Student: The target is a bacterial cyclase: MDLMITAHIKSSYEEWKGLFDADAGPRGDLCDEARTMVGKVDERTAIIALFDVDMAALGQRLNDPEFQKMTEPYVDHHDVYTIEPMAPPG
The starting nanobody, numbered sequentially along its chain, is: EVQLVESGGGLVQPGGSLRLSCTASGMISDNYFMGWYRQAPGNQRELAATILNESFKIYADSVKGRFTISRDKNTVYLQMNSLKPEDTAVYYCHLLDLGGDGSSEDYWGQGTQVTVSS

Predicted starting complex, target first:
């Protein structure tokens, strides 16, 4: 499953990005990390694309109390949508 | 054994609303995704919406702003507003039980037809 995530950040973007990058190893166990994309919208908002997500692995990581404790100072909430292939023009 | 009982499907005109419900019974953990996948004729089954908890919900991009998923104990609800002909599909309740030990199992309802037609 491919996901688009809007992260609503409560730290600075740079602090959040440091945490996000440090988590690349564990994230590679739940998705195709080589295809992961991150964009800065502003100081409090990032857009993340994750590809080939294992939903069971994702759910287990999100419910891990250590992961929740690690991320709580940095992220307020997420908005999550599936990614669809864009239809070819005309 | 886990059982999923779905209700709320039907026929509605474009712009109308429907509310799906699904109740899970049996031996399930406290940690699961629960929601709906949908399948239109000739298409692959795709996620419509699923909820882990109030802080983590996933929607198909195609239903953004129109569908709302919620949970009350072992029952999930899908409020479907501003329905379009493209929403016509069989909607399958789905439960992905994460377990407590790193194993997972998934369960499917029998499906309920949603038809949006003028």
């Amino acid at each position: 499953m491919d996901l688009m995530i809007t992260a609503h950040i409560k730290s600075s973007y740079e602090e959040w990005k440091g945490l996000f990058d440090a988590d690349a190893g564990p994230r590679g166990d739940l998705c195709d990390e080589a295809r992961t994309m991150v964009g800065k919208v502003d100081e409090r908002t990032a857009i993340i694309a994750l590809f080939d997500v294992d939903m069971a692995a994702l759910g287990q990581r999100l419910n891990d109390p250590e992961f929740q404790k690690m991320t709580e100072p940095y992220v307020d909430h997420h908005d999550v949508y599936t990614i669809e292939p864009m239809a070819p023009p005309g | 054994e886990v059982q999923l009982v779905e209700s709320g499907g039907g026929l509605v005109q474009p712009g109308g609303s429907l509310r799906l419900s699904c109740t899970a019974s049996g031996m399930i953990s406290d940690n699961y995704f629960m929601g709906w996948y949908r399948q239109a004729p000739g298409n692959q089954r795709e996620l419509a919406a699923t909820i882990l908890n109030e802080s983590f919900k996933i929607y198909a991009d195609s239903v953004k702003g129109r569908f709302t998923i919620s949970r009350d104990k072992n029952t999930v609800y899908l409020q479907m507003n501003s329905l379009k002909p493209e929403d016509t599909a069989v909607y399958y309740c789905h439960l992905l039980d994460l377990g407590g030990d790193g194993s997972s199992e998934d369960y499917w309802g029998q499906g309920t037809q949603v038809t949006v037609s003028s």

Tutor: Every structure and outcome here comes from a computer prediction, with nothing measured in an assay.

Student: The first mutant is L98->F, in CDR3. Should I expect it to bind better or worse than the starting design?

Tutor: Better; predicted binding improves. The binder's L98 lies against target A56, G59 and Q60, with a backbone hydrogen bond to Q60. Phenylalanine keeps all that and reaches target N63, while binder F56 picks up target H78. The larger ring probably covers more of the target's helix. This mutant becomes the template.

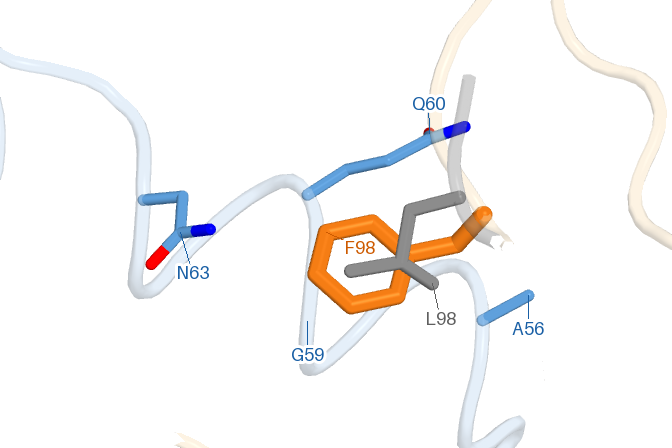
L98->F beside target A56, G59, Q60 and N63, with the old side chain gray, the new one orange and the target blue. Throughout, dashed lines are the polar contacts of just the one model drawn; some don't hold up in repeat predictions, and the text doesn't count them.

Student: Is binding better after L52->I, F56->N, I58->R and Y59->F together, all in CDR2?

Tutor: No, it's predicted to be far worse, and the mutant has no reliable placement on the target. In the template, binder L52, F56 and I58 cover a largely hydrophobic patch including target L3, M55, L58, L62 and V80. Asparagine and arginine plausibly suit it poorly, but four simultaneous mutations leave the blame unassigned.

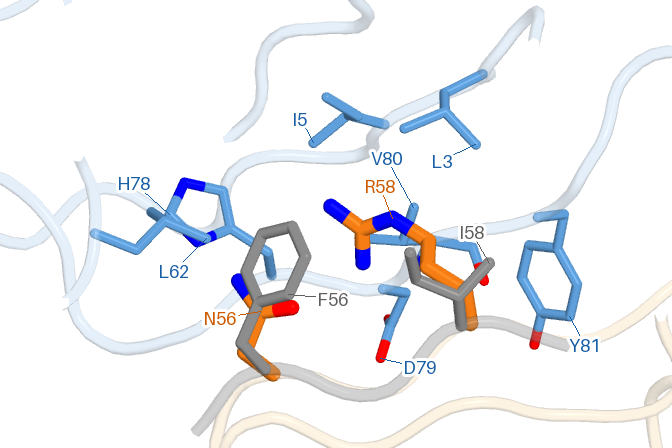
I58->R and F56->N, overlaid on the template's pose near target L3, L62, H78, V80 and Y81.

Student: How would you rate F33->V, I58->V, Y59->M and L96->W combined?

Tutor: A much worse binder in the prediction, with no dependable pose. Binder F33, I58 and L96 all touch target M55 in the template, and binder Y59 rests against target Y81. Shrinking two of the side chains around that methionine while enlarging the third may spoil the fit, though no mutation is tested alone.

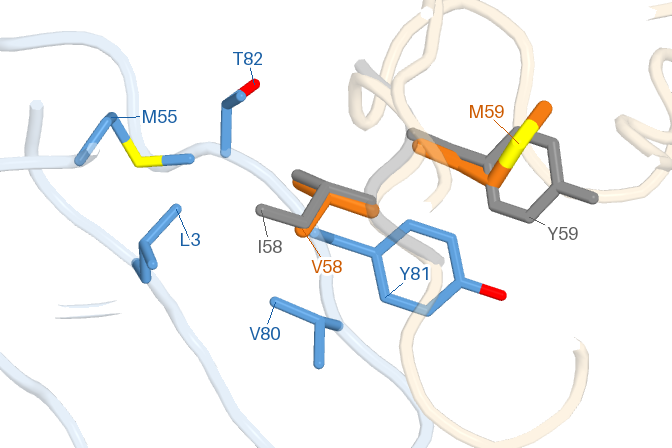
I58->V and Y59->M, superimposed on the template's pose by target L3, M55, V80, Y81 and T82.

Student: Does N53->L, in CDR2, leave binding intact?

Tutor: No, it severely impairs predicted binding, and the pose becomes uncertain. Binder N53 only grazes target N63, so its contacts don't explain the loss. Perhaps the loop's shape depends on asparagine, or leucine is ill suited to this polar spot.

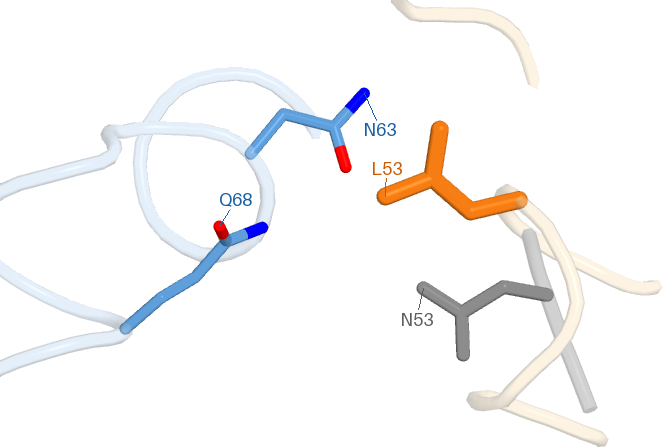
N53->L, placed on the template's pose near target N63 and Q68.

Student: Is a mutant with D30->E, I58->L, L96->Y and S104->D predicted to bind more strongly?

Tutor: No, it appears to bind far more weakly. Binder positions 30 and 104 stay marginal. At binder position 58, leucine keeps target L3 and V80 but trades M55 for Y81 and T82, while tyrosine at 96 touches target M55 and A56. Binder F56 loses target H78, and binder F98 loses target N63. The packing may be shifting unfavorably, but I can't single out a cause.

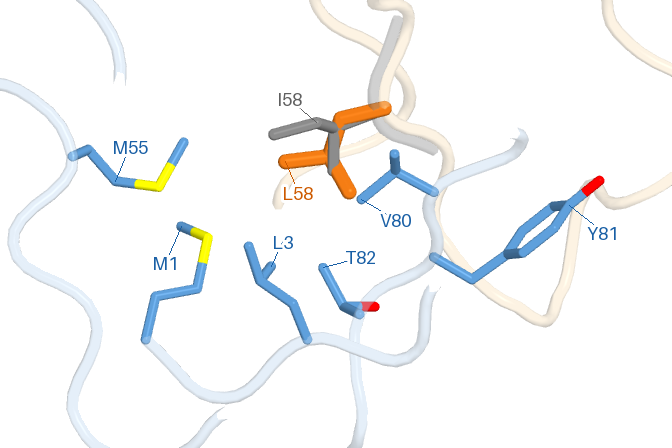
I58->L among target M1, L3, M55, V80, Y81 and T82.

Student: Suppose I'm considering K57->W, in CDR2. Better or worse than the template?

Tutor: Worse; predicted binding drops steeply, and no convincing complex emerges. Binder K57 makes only a glancing contact with target V80, so there is little direct interaction to lose. A bulky, rigid ring might disturb its neighbors, binder F56 and I58, which both lie against the target.

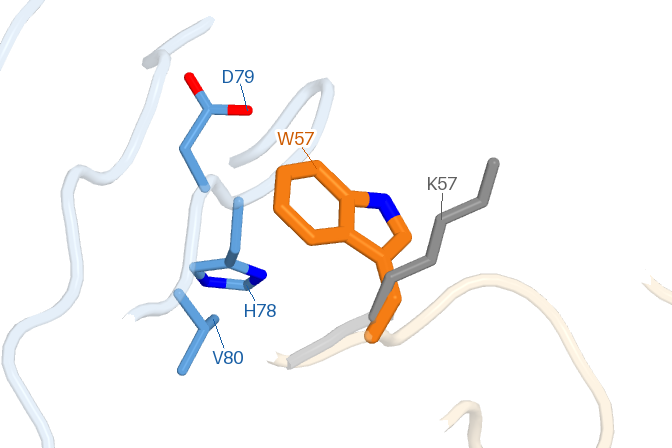
K57->W, overlaid on the template's pose beside target H78, D79 and V80.

Student: Is binding better with N53->S, F56->L, F98->Y and S104->M?

Tutor: It's predicted to be much worse, with the binding position unresolved. In the template, binder F56 spans target L58, L62, H78 and V80, and leucine might cover that surface less well. But binder F98 also loses its purely nonpolar ring, and two peripheral positions change, so the cause stays open.

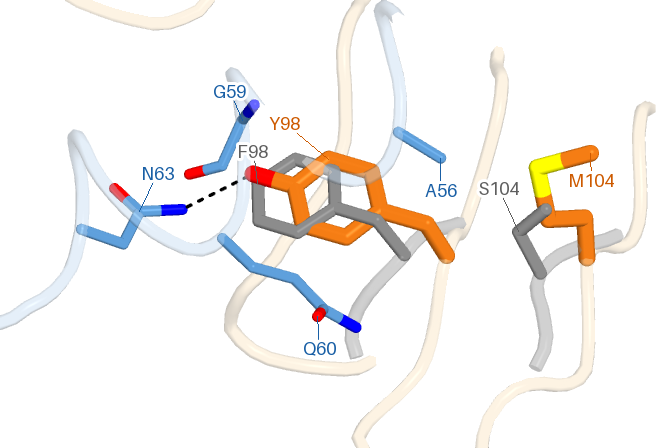
F98->Y and S104->M, with target A56, G59, Q60 and N63.

Student: Take F33->Y, in CDR1: better, worse or equivalent?

Tutor: A better binder, by prediction. Binder F33 sits against target M55 and G59. Tyrosine preserves that packing and adds hydrogen bonds to the backbone of both. Glycine has no side chain, which probably lets the ring approach the helix closely enough for its hydroxyl to find partners. This is the new template.

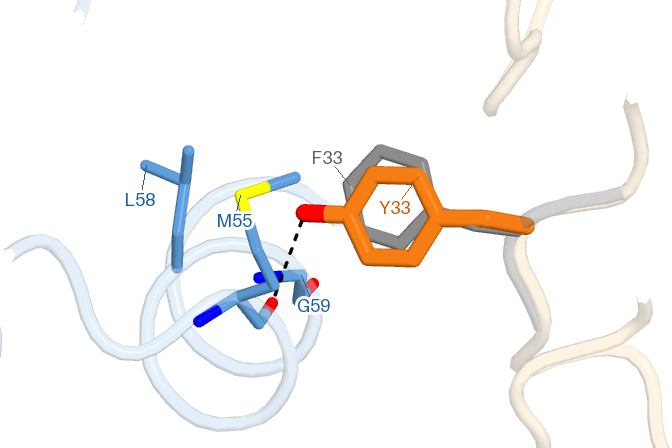
F33->Y against target M55, L58 and G59.

Student: Does binding survive N31->S, also in CDR1?

Tutor: Yes, predicted binding is essentially untouched. In this template, binder N31 hydrogen-bonds to target N63. The shorter serine only brushes it, and binder L52 loses its contact with N63 too. That hydrogen bond seems dispensable, but nothing is gained, so the template keeps N31.

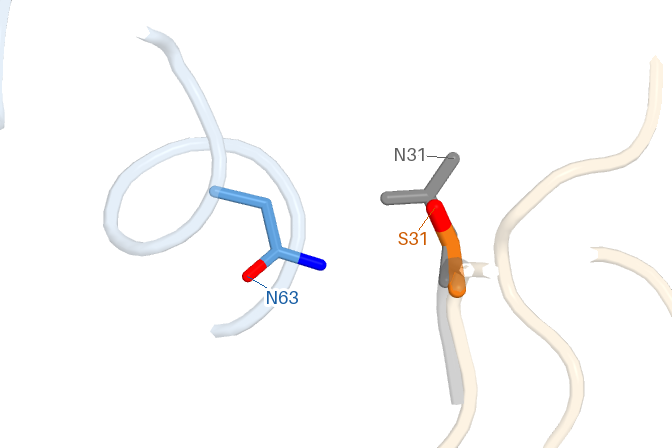
N31->S next to target N63.

Student: Is N31->I predicted to bind more strongly?

Tutor: No, it appears far weaker. Isoleucine presses against target N63 without a hydrogen bond, and binder L52 again loses N63. Serine gives up the same interactions harmlessly, so the likelier problem is a branched, hydrophobic side chain beside the target's polar amide.

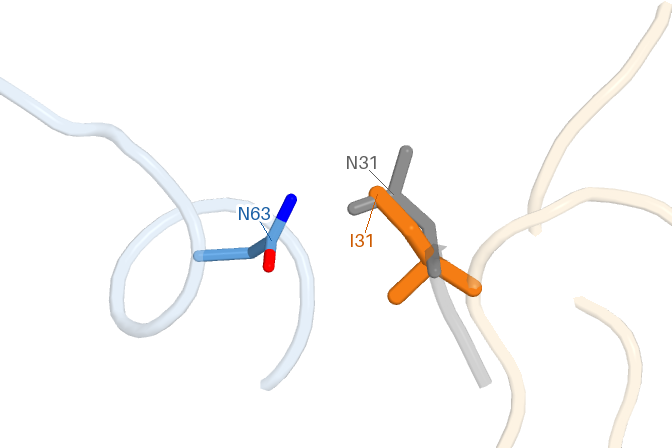
N31->I next to target N63.

Student: If I'm weighing I58->E, does it bind better or worse than the template?

Tutor: Worse; the prediction falls sharply and gives no trustworthy pose. Binder I58 nestles among target L3, M55 and V80, all hydrophobic. Glutamate would have to shed water there with no positive partner among them, a likely reason for the loss.

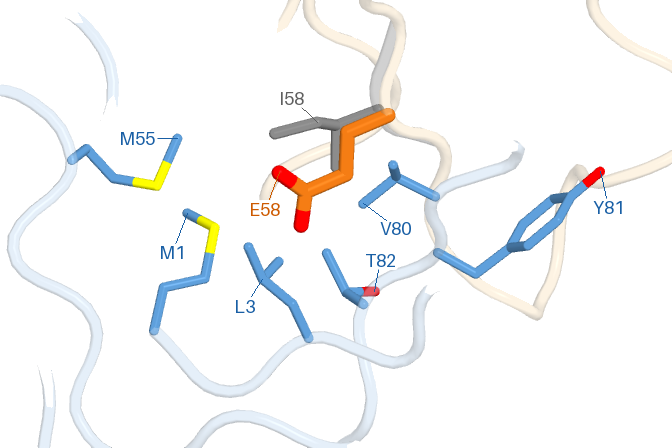
I58->E, superimposed on the template's pose among target L3, M55, V80, Y81 and T82.

Student: Is binding better after Y33->W, Y59->F, F98->L and G99->L?

Tutor: Better, yes, in the prediction. Binder W33 keeps the hydrogen bond to target M55's backbone, drops the one to G59, and extends its packing to target L58 and L62. Binder F59 retains the backbone hydrogen bonds with target V80 and T82 and the contact with Y81. Binder L98 still covers target A56, G59 and Q60, while the backbone bond to Q60 passes to binder L99.

Elsewhere, binder N53 gains a hydrogen bond to target N63, binder N31 fits closer to it, and binder L52 reaches target G59, though binder F56 loses target L58 and V80. The broad indole is an appealing explanation, but the credit belongs to the set. All four mutations enter the template.

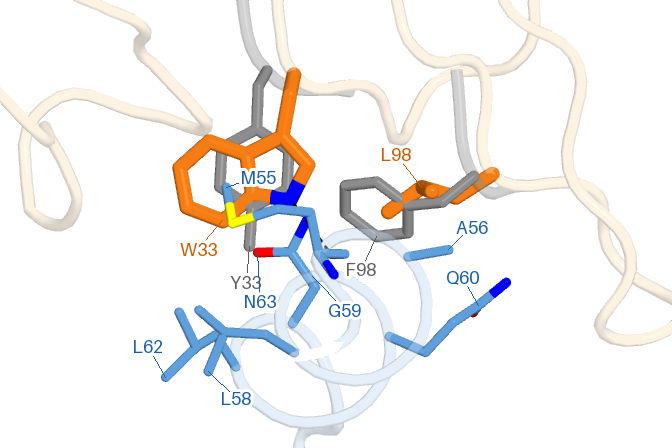
Y33->W and F98->L along target M55, A56, L58, G59, Q60, L62 and N63.

Student: What's the verdict on L96->T, in CDR3?

Tutor: A worse binder, as modelled. Binder L96 contacts target M55 and A56, whereas threonine loses M55 and scarcely reaches A56. A new backbone hydrogen bond from binder S103 to target Q60 doesn't compensate. Threonine is probably too short and polar for this spot.

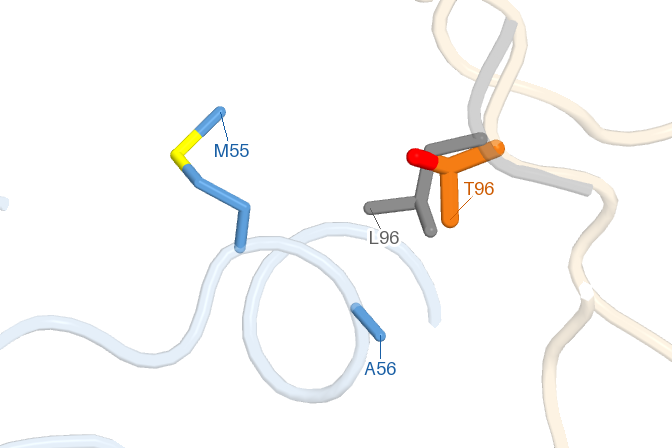
L96->T near target M55 and A56.

Student: Does F59->P leave binding intact?

Tutor: No, predicted binding is badly impaired. Binder F59 pairs its backbone with target V80 and T82, as neighboring strands do. Proline keeps the T82 bond and the Y81 contact, but it has no backbone NH, and the V80 bond disappears. Binder I58 also shifts from target M55 to Y81. Breaking the strand pairing likely upsets the adjacent packing.

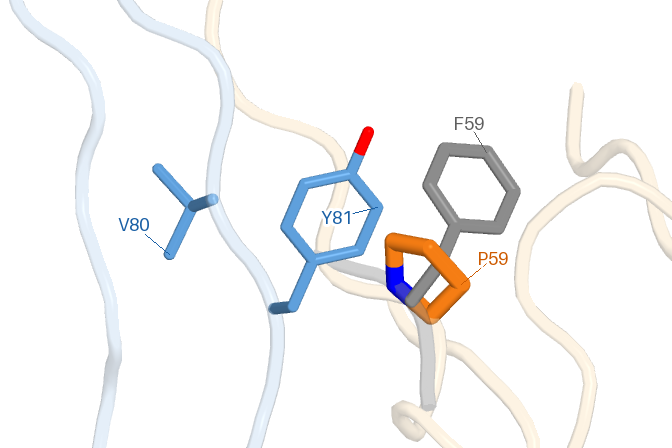
F59->P beside target V80 and Y81.

Student: Are W33->L, F59->V, L98->M and L99->S together predicted to strengthen binding?

Tutor: No, the mutant appears to bind much more weakly, and its placement is unreliable. It removes the binder's rings facing the target helix and target Y81, and alters both CDR3 residues that meet target Q60. Lost aromatic surface could matter, but these mutations aren't separated.

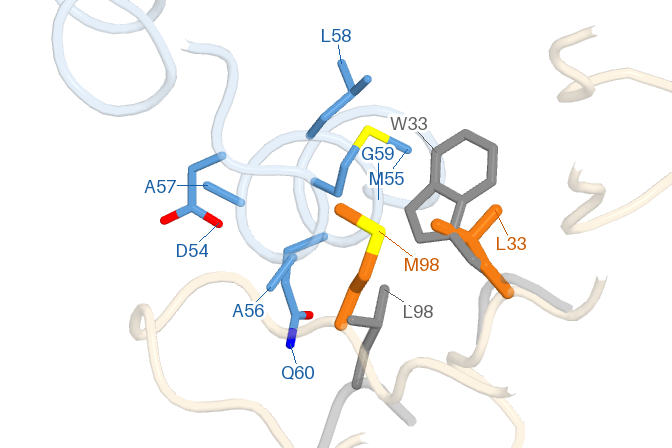
L98->M and W33->L, overlaid on the template's pose near target M55, A56, L58, G59 and Q60.

Student: Would W33->I alone bind better or worse than the template?

Tutor: Worse; predicted binding drops heavily, with no credible pose. Isoleucine can't donate the side-chain hydrogen bond to target M55 or match the ring's spread over M55, L58, G59 and L62. Phenylalanine supports a pose in earlier templates without that bond, so the broad, flat shape is probably the greater loss.

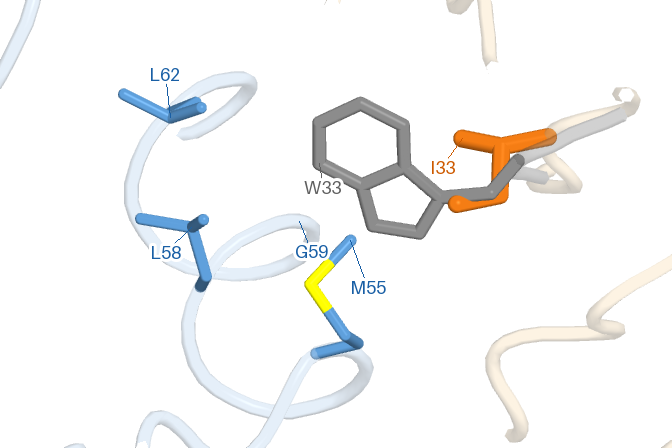
W33->I, placed on the template's pose by target M55, L58, G59 and L62.

Student: Is binding better after L96->M?

Tutor: Not better; it's predicted to be about the same. Methionine touches target M55 and A56 just as leucine does. Set beside threonine, this suggests the position needs a nonpolar side chain with enough reach. The template keeps L96.

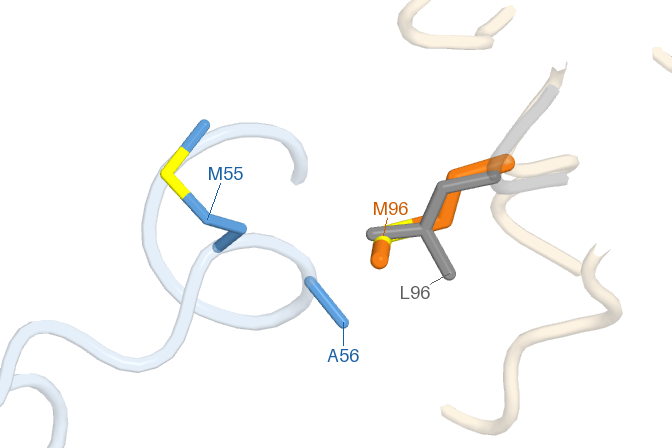
L96->M near target M55 and A56.

Student: And K57->R: better, worse or equivalent?

Tutor: Equivalent, by prediction. Arginine, like lysine, only skims target V80. Both are long, flexible and positive, which apparently suits this position better than tryptophan. The template keeps K57.

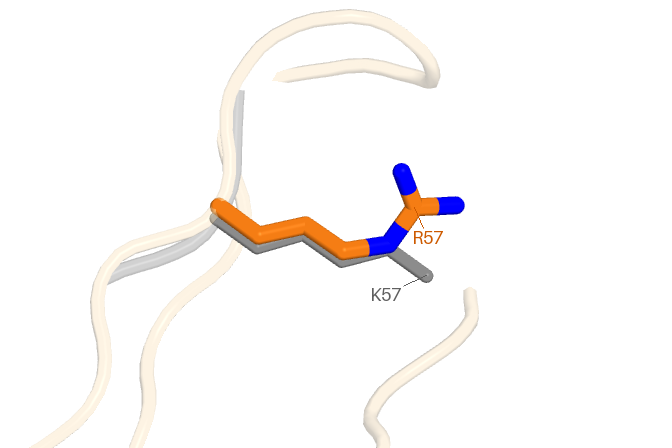
K57->R, with no target residue close enough to be drawn.

Student: Which design comes out best overall?

Tutor: The current template, which carries F33->W, Y59->F and G99->L relative to the start, with position 98 back at leucine. Its modelled interface is confident, and it is predicted to bind far better than the starting design.
Its sequence is: EVQLVESGGGLVQPGGSLRLSCTASGMISDNYWMGWYRQAPGNQRELAATILNESFKIFADSVKGRFTISRDKNTVYLQMNSLKPEDTAVYYCHLLDLLGDGSSEDYWGQGTQVTVSS

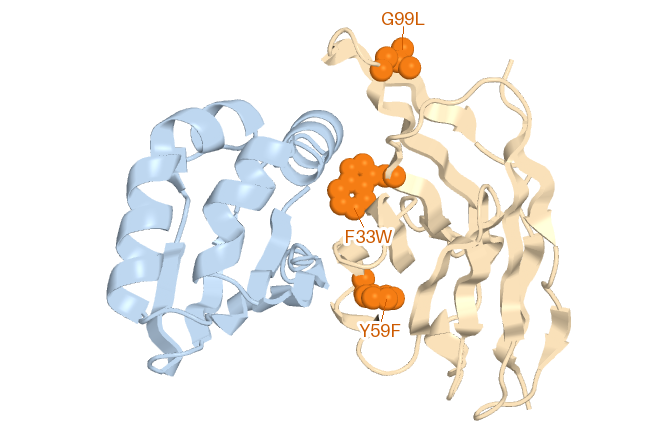
The whole final complex, with the target pale blue, the binder pale orange and the side chains that differ from the start as orange spheres.

Student: What does this target want from a binder?

Tutor: The predictions favor an aromatic ring at binder position 33, over target M55 and G59, ideally one that can hydrogen-bond to the helix backbone. They favor isoleucine at binder 58, among target L3, M55 and V80, followed by phenylalanine or tyrosine at 59, with its backbone free to pair with target V80 and T82.

Around that core, the better designs keep binder L52 and F56 on target L62, leucine or methionine at 96 against target M55 and A56, and leucine or phenylalanine at 98, with a CDR3 backbone bond to target Q60. At the rim, they favor small polar residues at binder 31 and 53, near target N63, and lysine or arginine at 57.

The predictions argue against a charge at binder 58, proline at 59, an aliphatic side chain at 33, threonine at 96, and bulky hydrophobic residues at 31, 53 or 57, even where the existing contact looks slight.